# Mutating a minibinder against a response regulator receiver domain

A phenylalanine projects from a helix of the target, a response regulator receiver domain-containing protein from Maritalea mobilis. A proline, a leucine and a methionine lie nearby, with acidic side chains and strand residues around them. An 81-residue minibinder faces this site with its first and third helices.

The target sequence is: MCMTNFISNSVLIVEDDPFVLMDACDAVASLGVECLVASDCESADSILQSRPCSCALLDFDLKQENSVPIAQQLATQGTPFCFVSGRSKQEILAATGFEAPVFTKPVNYAEIAETLLSST

The starting binder is: NSNVDDEKIEEILDTLTMIFLNILMLANEGADKKVIVAMLKSLLSILQTMYSQLKPYLSDKVRDMFDRLMSKVKRNIRKFQ

Backbone model:
């Protein structure tokens, strides 16, 4: 493993509030990694169709949808990810049938990204 | 100081924030630094004009949103110059 090579890594952040997204991206970019941003599933999917990412941080509740479709795509690709949510892991599982790691808001986006990048 | 129109101003700032983030993604993809700086300066000009015209009517929350976005835009202009 080599933690010092974060520079070549990319982190996808999916969040429907642009100011939260801006702050999250700024925090993650401070690790020296590329930050990819999307405010909905369509945009996130477009990014993932054009390039892989090293890991992803997905706000579960988006404007008129949830991020499970993107989580499913990432899981199929073997890409590390987590949900960031005000909901618990059990609430998300009960509502959607999809089990995934969940970090409960409020969160430190840089710490989560660092954790996910370290596990790869 | 009135909060009546805060929601509309916040929506505009949300749009401008996404534009800012997209400019940064273009920079990461290797776009010409001079083009990036020109885009960021245009965005900053829009923000400064809106702020000067709207400032007496803005809530503290919305003023803070302007300040945070403008600060990050200015920092990135310096980064790419």

No affinity measurements lie behind what follows; every structure and outcome is a prediction. All mutations are in the binder, and each variant is built on and compared with the template, meaning the best design so far.

1. Do Asp14Glu and Leu21Phe together strengthen or weaken the binder's hold on the target? They are predicted to weaken it greatly. In the template's first helix, Asp14 rests on target Pro18 near the like-charged target Asp17, while binder Leu21 lies against the target's Leu21, Met22 and Cys25. The variant has no reliable placement on the target. An aromatic ring may be too bulky at 21, but this pair alone cannot assign the blame.

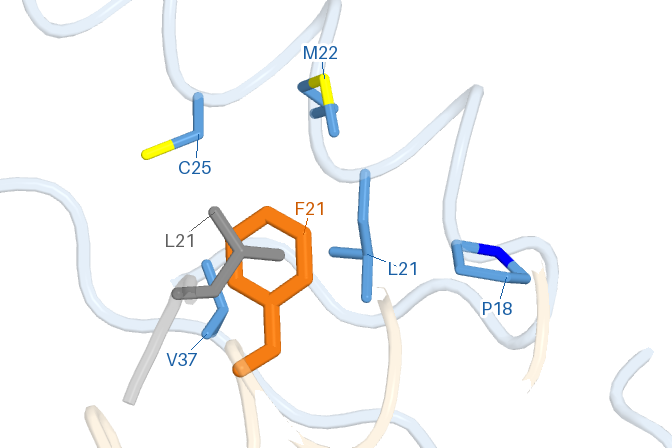
Leu21Phe beside target Leu21, Met22 and Cys25, with the old side chain gray, the new one orange and target residues blue. Here and below, any dashes link polar atoms that lie close in one sampled model; a bond that most other predictions lack is treated as absent in the text.

2. Is it true that the Asn28Ile variant binds more poorly than the template? No, it is predicted to bind more strongly. Asn28, further along the first helix, touches only target Glu34. Isoleucine keeps that contact and also reaches target Leu36 on the same strand, probably giving that greasy side chain a better partner than an amide could. This variant becomes the template.

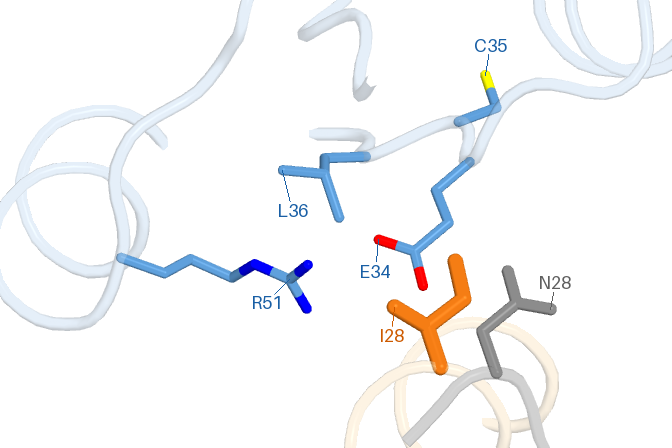
Asn28Ile with target Glu34, Cys35 and Leu36.

3. Would Met65Lys disrupt binding? No, modelled binding looks undisturbed. Methionine and lysine at this third-helix position both lie against target Phe19. Lysine's hydrocarbon stem can presumably stand in for methionine while its charged tip stays in water. The template is unchanged.

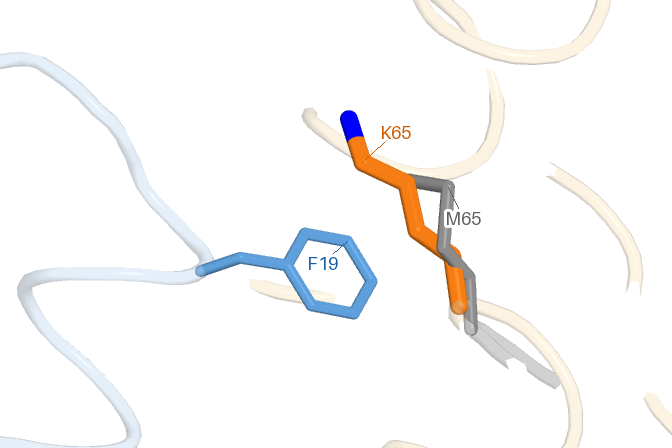
Met65Lys next to target Phe19.

4. Does the combination of Thr17Val and Arg75Lys favour or disfavour binding? It favours binding in the prediction. Valine meets target Pro18, Phe19 and Met22 just as threonine does, and lysine in the third helix preserves arginine's salt bridge to target Asp26. Elsewhere, binder Asp14 is no longer close to target Asp17, and binder Lys72 loses its bridge to target Asp23.

Trading a hydroxyl for a methyl plausibly suits the nonpolar surroundings of position 17, and reduced charge repulsion may help, but neither mutation is tested alone. Both join Ile28 in the template.

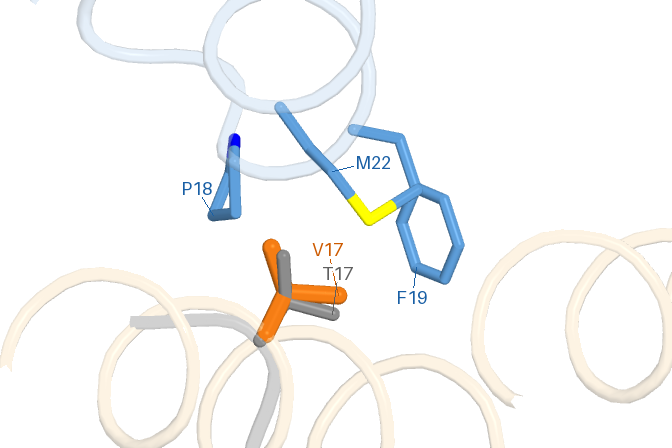
Thr17Val among target Pro18, Phe19 and Met22.

5. With Met18Ala and Leu21Val, does the binder fare better or worse? Its predicted binding is far worse. Binder Met18 spans the target's Pro18, Leu21 and Ser39, and binder Leu21 now reaches target Val37 as well as its earlier partners. With both shortened, the model finds no convincing complex. The pair probably hollows out the middle of the interface, though each mutation's share is unknown.

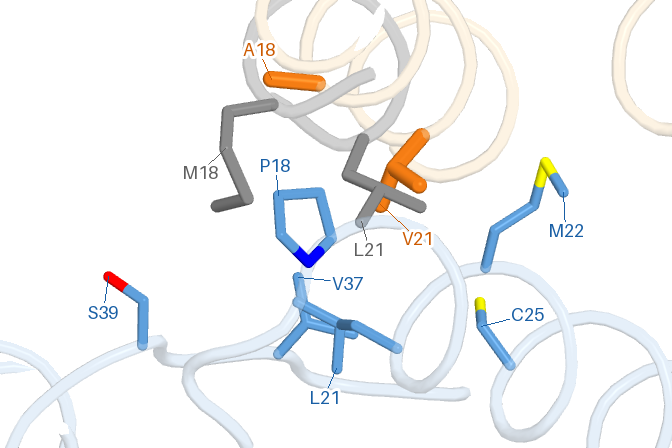
Met18Ala and Leu21Val facing target Pro18, Leu21, Met22, Cys25, Val37 and Ser39.

6. Suppose a colleague expects Asp14Asn with Lys72Met to weaken binding: do the predictions agree? No, they show comparable binding. Asparagine stays on target Pro18. Methionine keeps lysine's packing against target Met22 and Asp26 but cannot form its salt bridge to Asp26. That bridge appears dispensable, unless the two mutations offset each other. Neither is kept.

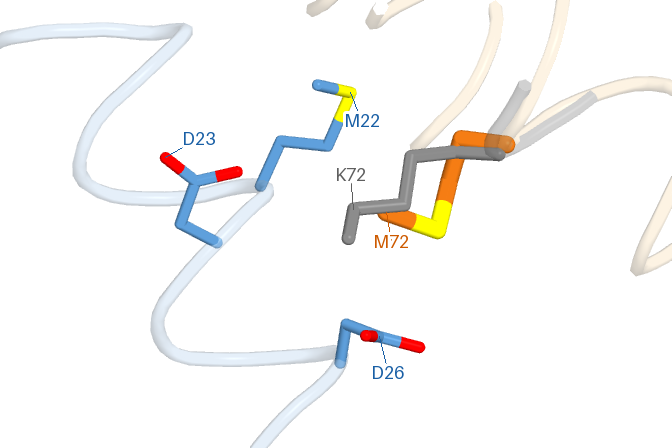
Lys72Met near target Met22, Asp23 and Asp26.

7. Would Glu29Gln and Leu69Asn disturb the interaction? Yes, predicted binding is severely disrupted. Glu29, in the first helix, has no lasting contact with the target, whereas Leu69, in the third, presses on target Phe19. The variant cannot be placed with confidence. Leu69Asn is the likelier cause, since a polar amide could spoil packing against the ring or within the binder itself, but it is not isolated here.

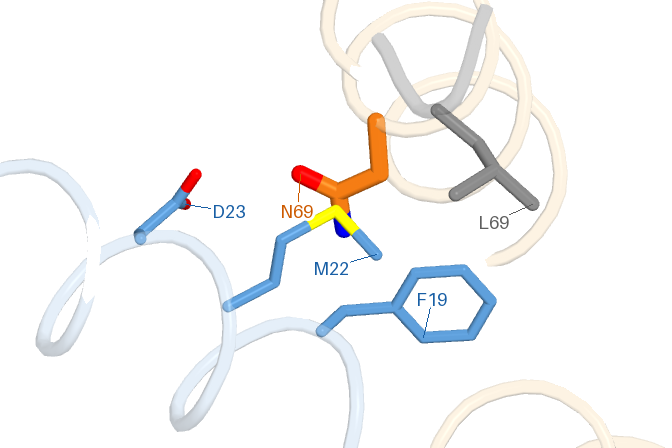
Leu69Asn with target Phe19, Met22 and Asp23.

8. Does Asp14Glu on its own help or hinder binding? It does neither in the model. The longer acid keeps target Pro18 and adds target Phe19, while binder Ile28 picks up target Cys35, all without a clear benefit. The template stays. This tolerance points to Leu21Phe as the trouble in variant 1, although the template has changed since then.

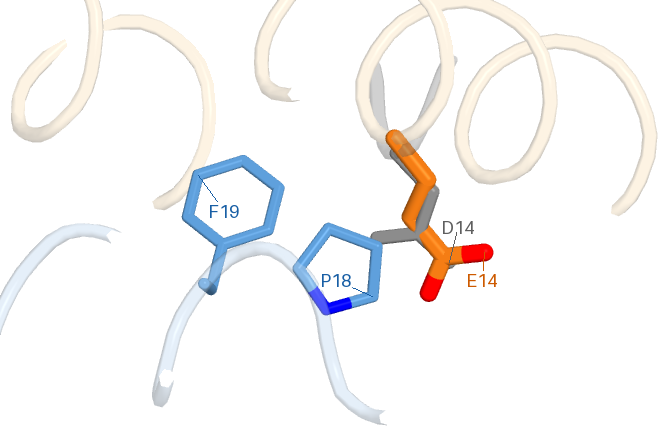
Asp14Glu beside target Pro18 and Phe19.

9. Is binding better or worse with Leu21Met and Ile28Tyr? It is computed to be far worse. Methionine retains target Met22, Cys25 and Val37 but loses the target's Leu21. Tyrosine retains target Glu34 but loses target Leu36, the contact that came with Ile28. Binder Lys72 regains its bridge to target Asp23, which does not rescue the variant. Both positions give up a leucine partner, so either or both may be responsible.

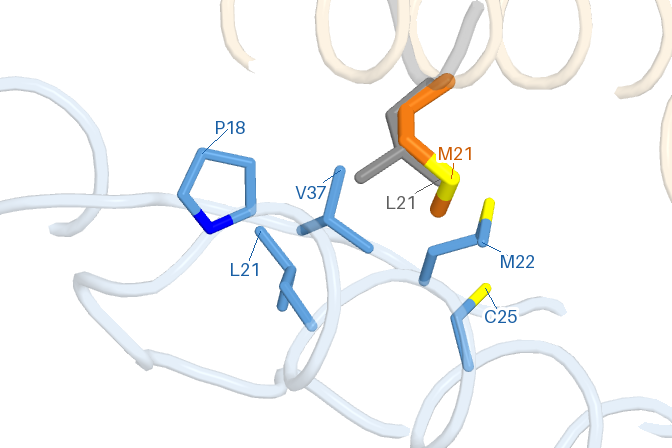
Leu21Met against the target's Leu21, Met22, Cys25 and Val37.

10. Is it true that Phe20Ile weakens binding? Yes, according to the prediction. The first-helix ring of Phe20 rests on target Met22, a favourable kind of pairing, and the shorter isoleucine makes no stable target contact. Binder Leu21 also leaves target Cys25, Lys72 stops packing against target Asp26, and Lys75 loses its bridge to that aspartate. The ring seems to help seat both helices.

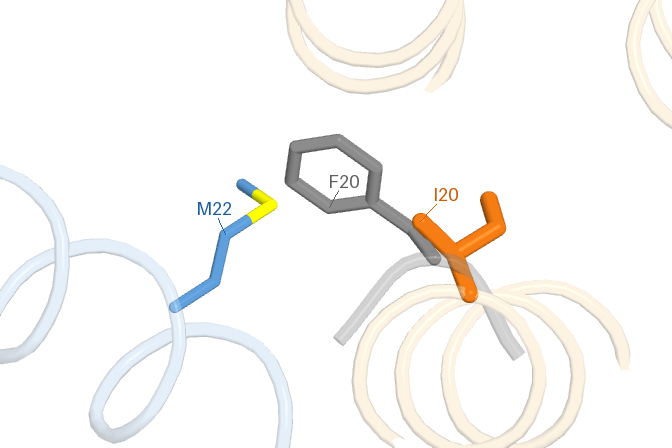
Phe20Ile and target Met22.

11. Would Lys72Ala disrupt binding? No, it is expected to leave binding about the same. Alanine still touches target Met22, but both the packing and the salt bridge with target Asp26 disappear. Together with variant 6, this suggests that position 72 needs neither charge nor length, perhaps because an exposed ion pair gains little over contact with water. The template keeps lysine.

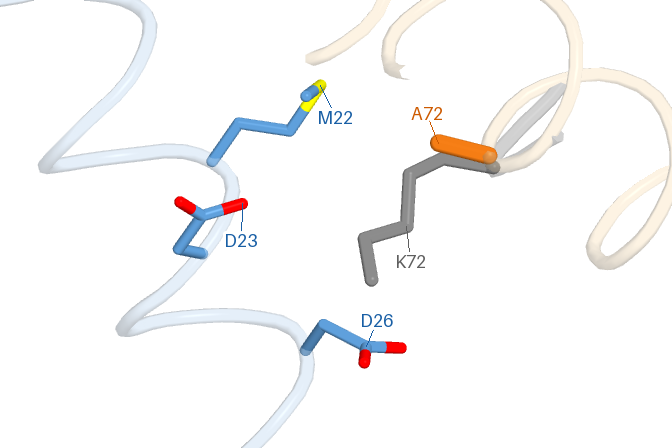
Lys72Ala opposite target Met22, Asp23 and Asp26.

12. Does Asp14Ile favour or disfavour the interaction? The prediction is that it disfavours it. Isoleucine adds target Phe19 to the existing Pro18 contact, but binder Met18 loses the target's Leu21 and binder Leu69 loses target Phe19. Glutamate reaches the same ring without harm, so the difficulty may be isoleucine's greasy bulk, branched close to the backbone, nudging its neighbours out of place.

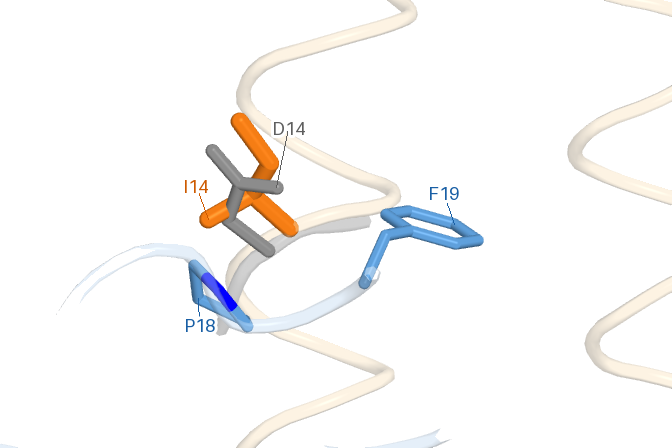
Asp14Ile alongside target Pro18 and Phe19.

13. Do Asp14Asn and Met65Gln tighten or loosen the interaction? Neither; modelled binding is about equal. Asparagine holds target Pro18 and glutamine holds target Phe19, as the original residues do. Both positions evidently accept an uncharged polar side chain. Binder Leu69 slips off target Phe19 at no apparent cost, so losing that contact cannot by itself explain variants 7 and 12. The template stays.

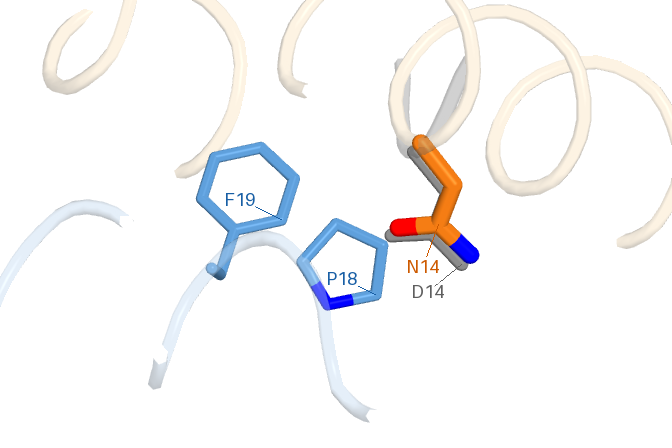
Asp14Asn close to target Pro18 and Phe19.

14. Would a colleague be right to expect poorer binding from Met65Trp with Arg68Lys? Yes, the predicted binding is weaker. Tryptophan remains on target Phe19. Lysine keeps arginine's salt bridge to target Asp23, but its packing shifts from target Phe19 to Met22. Binder Leu69 also loses target Phe19, and binder Leu21 loses target Cys25 and Val37. The large indole may crowd the ring, or arginine's flat head may be missed; the pair cannot tell these apart.

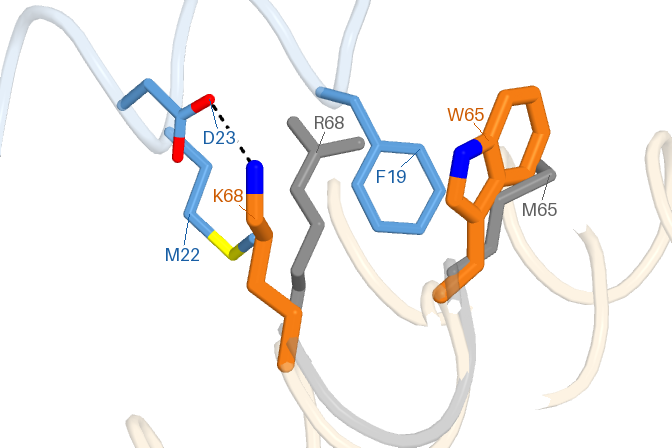
Met65Trp and Arg68Lys around target Phe19, Met22 and Asp23.

15. Would Lys41Glu interfere with binding? No, computed binding is essentially unchanged. Position 41 lies in the second helix, and neither side chain keeps any contact with the target. Distance probably explains why the charge reversal matters so little, even against an acidic site. It is not carried forward.

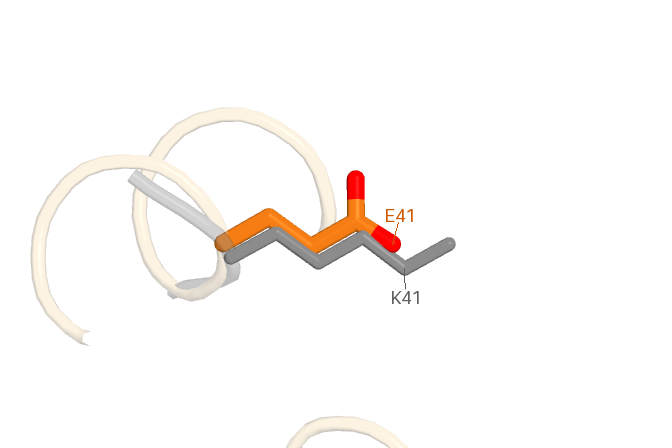
Lys41Glu, with no target residue near enough to be drawn.

16. Is Met25Arg favourable or unfavourable? It is predicted to be neither. In the first helix, Met25 lies across target Leu36, Val37 and Ile47, whereas arginine keeps only Ile47. The contacts do not explain why this loss costs so little, though a long stem may supply enough packing. Methionine stays in the template.

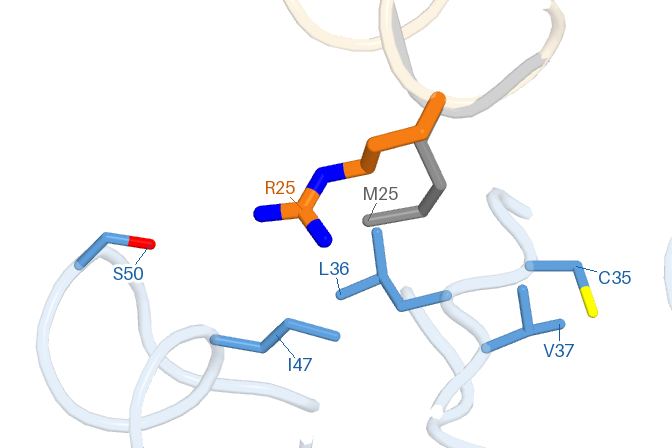
Met25Arg near target Leu36, Val37 and Ile47.

17. With Val17Leu, does the binder hold the target more or less tightly than the template does? Far less tightly, the model predicts. Leucine touches the same target Pro18, Phe19 and Met22 as valine, but binder Leu13 loses target Phe19 and binder Leu21 loses target Cys25 and Val37. The larger side chain probably props the first helix away from the surface. Since threonine also fits here, size and shape appear to matter more than added greasiness.

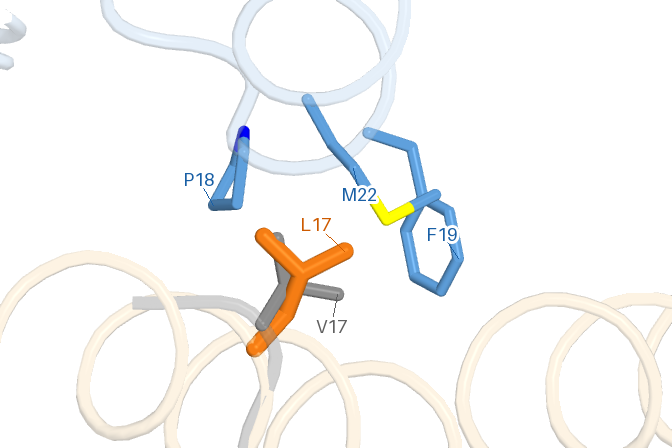
Val17Leu amid target Pro18, Phe19 and Met22.

The best design overall is variant 4, carrying Thr17Val, Asn28Ile and Arg75Lys. It is predicted to bind far better than the starting binder, with a confidently modelled interface.

Its sequence is: NSNVDDEKIEEILDTLVMIFLNILMLAIEGADKKVIVAMLKSLLSILQTMYSQLKPYLSDKVRDMFDRLMSKVKKNIRKFQ

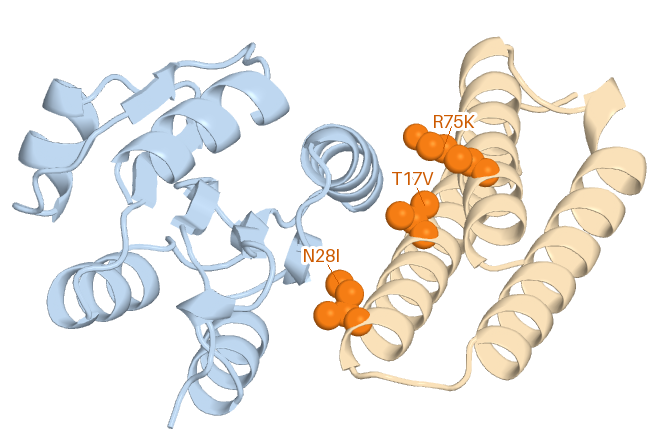
The final complex, with the target pale blue, the binder pale orange and side chains that differ from the start as orange spheres.

For this target, the predictions favour a closely fitted nonpolar face on the binder's first helix. Position 17 does best with a small branched residue, valine, against target Pro18, Phe19 and Met22. Position 20 prefers its aromatic ring on target Met22, and position 28 benefits from isoleucine reaching target Leu36. Binder Met18, Leu21 and Leu69 are best retained, although the evidence comes from paired mutations. Every variant that replaces binder Leu21, whether with a larger, smaller or more flexible residue, is predicted to be far worse.

Other binder positions are more forgiving. Position 14 accepts aspartate, glutamate or asparagine, 65 accepts lysine or glutamine, and 25 accepts arginine. Arg68 and Lys75 complement target Asp23 and Asp26, but their charges are never removed by mutation, and the salt bridge from Lys72 appears optional. The predictions argue against leucine at 17, isoleucine at 14 or 20 and, less certainly, large aromatics at 21, 28 or 65. A nonpolar side chain seems to help here only when it fits without displacing its neighbours.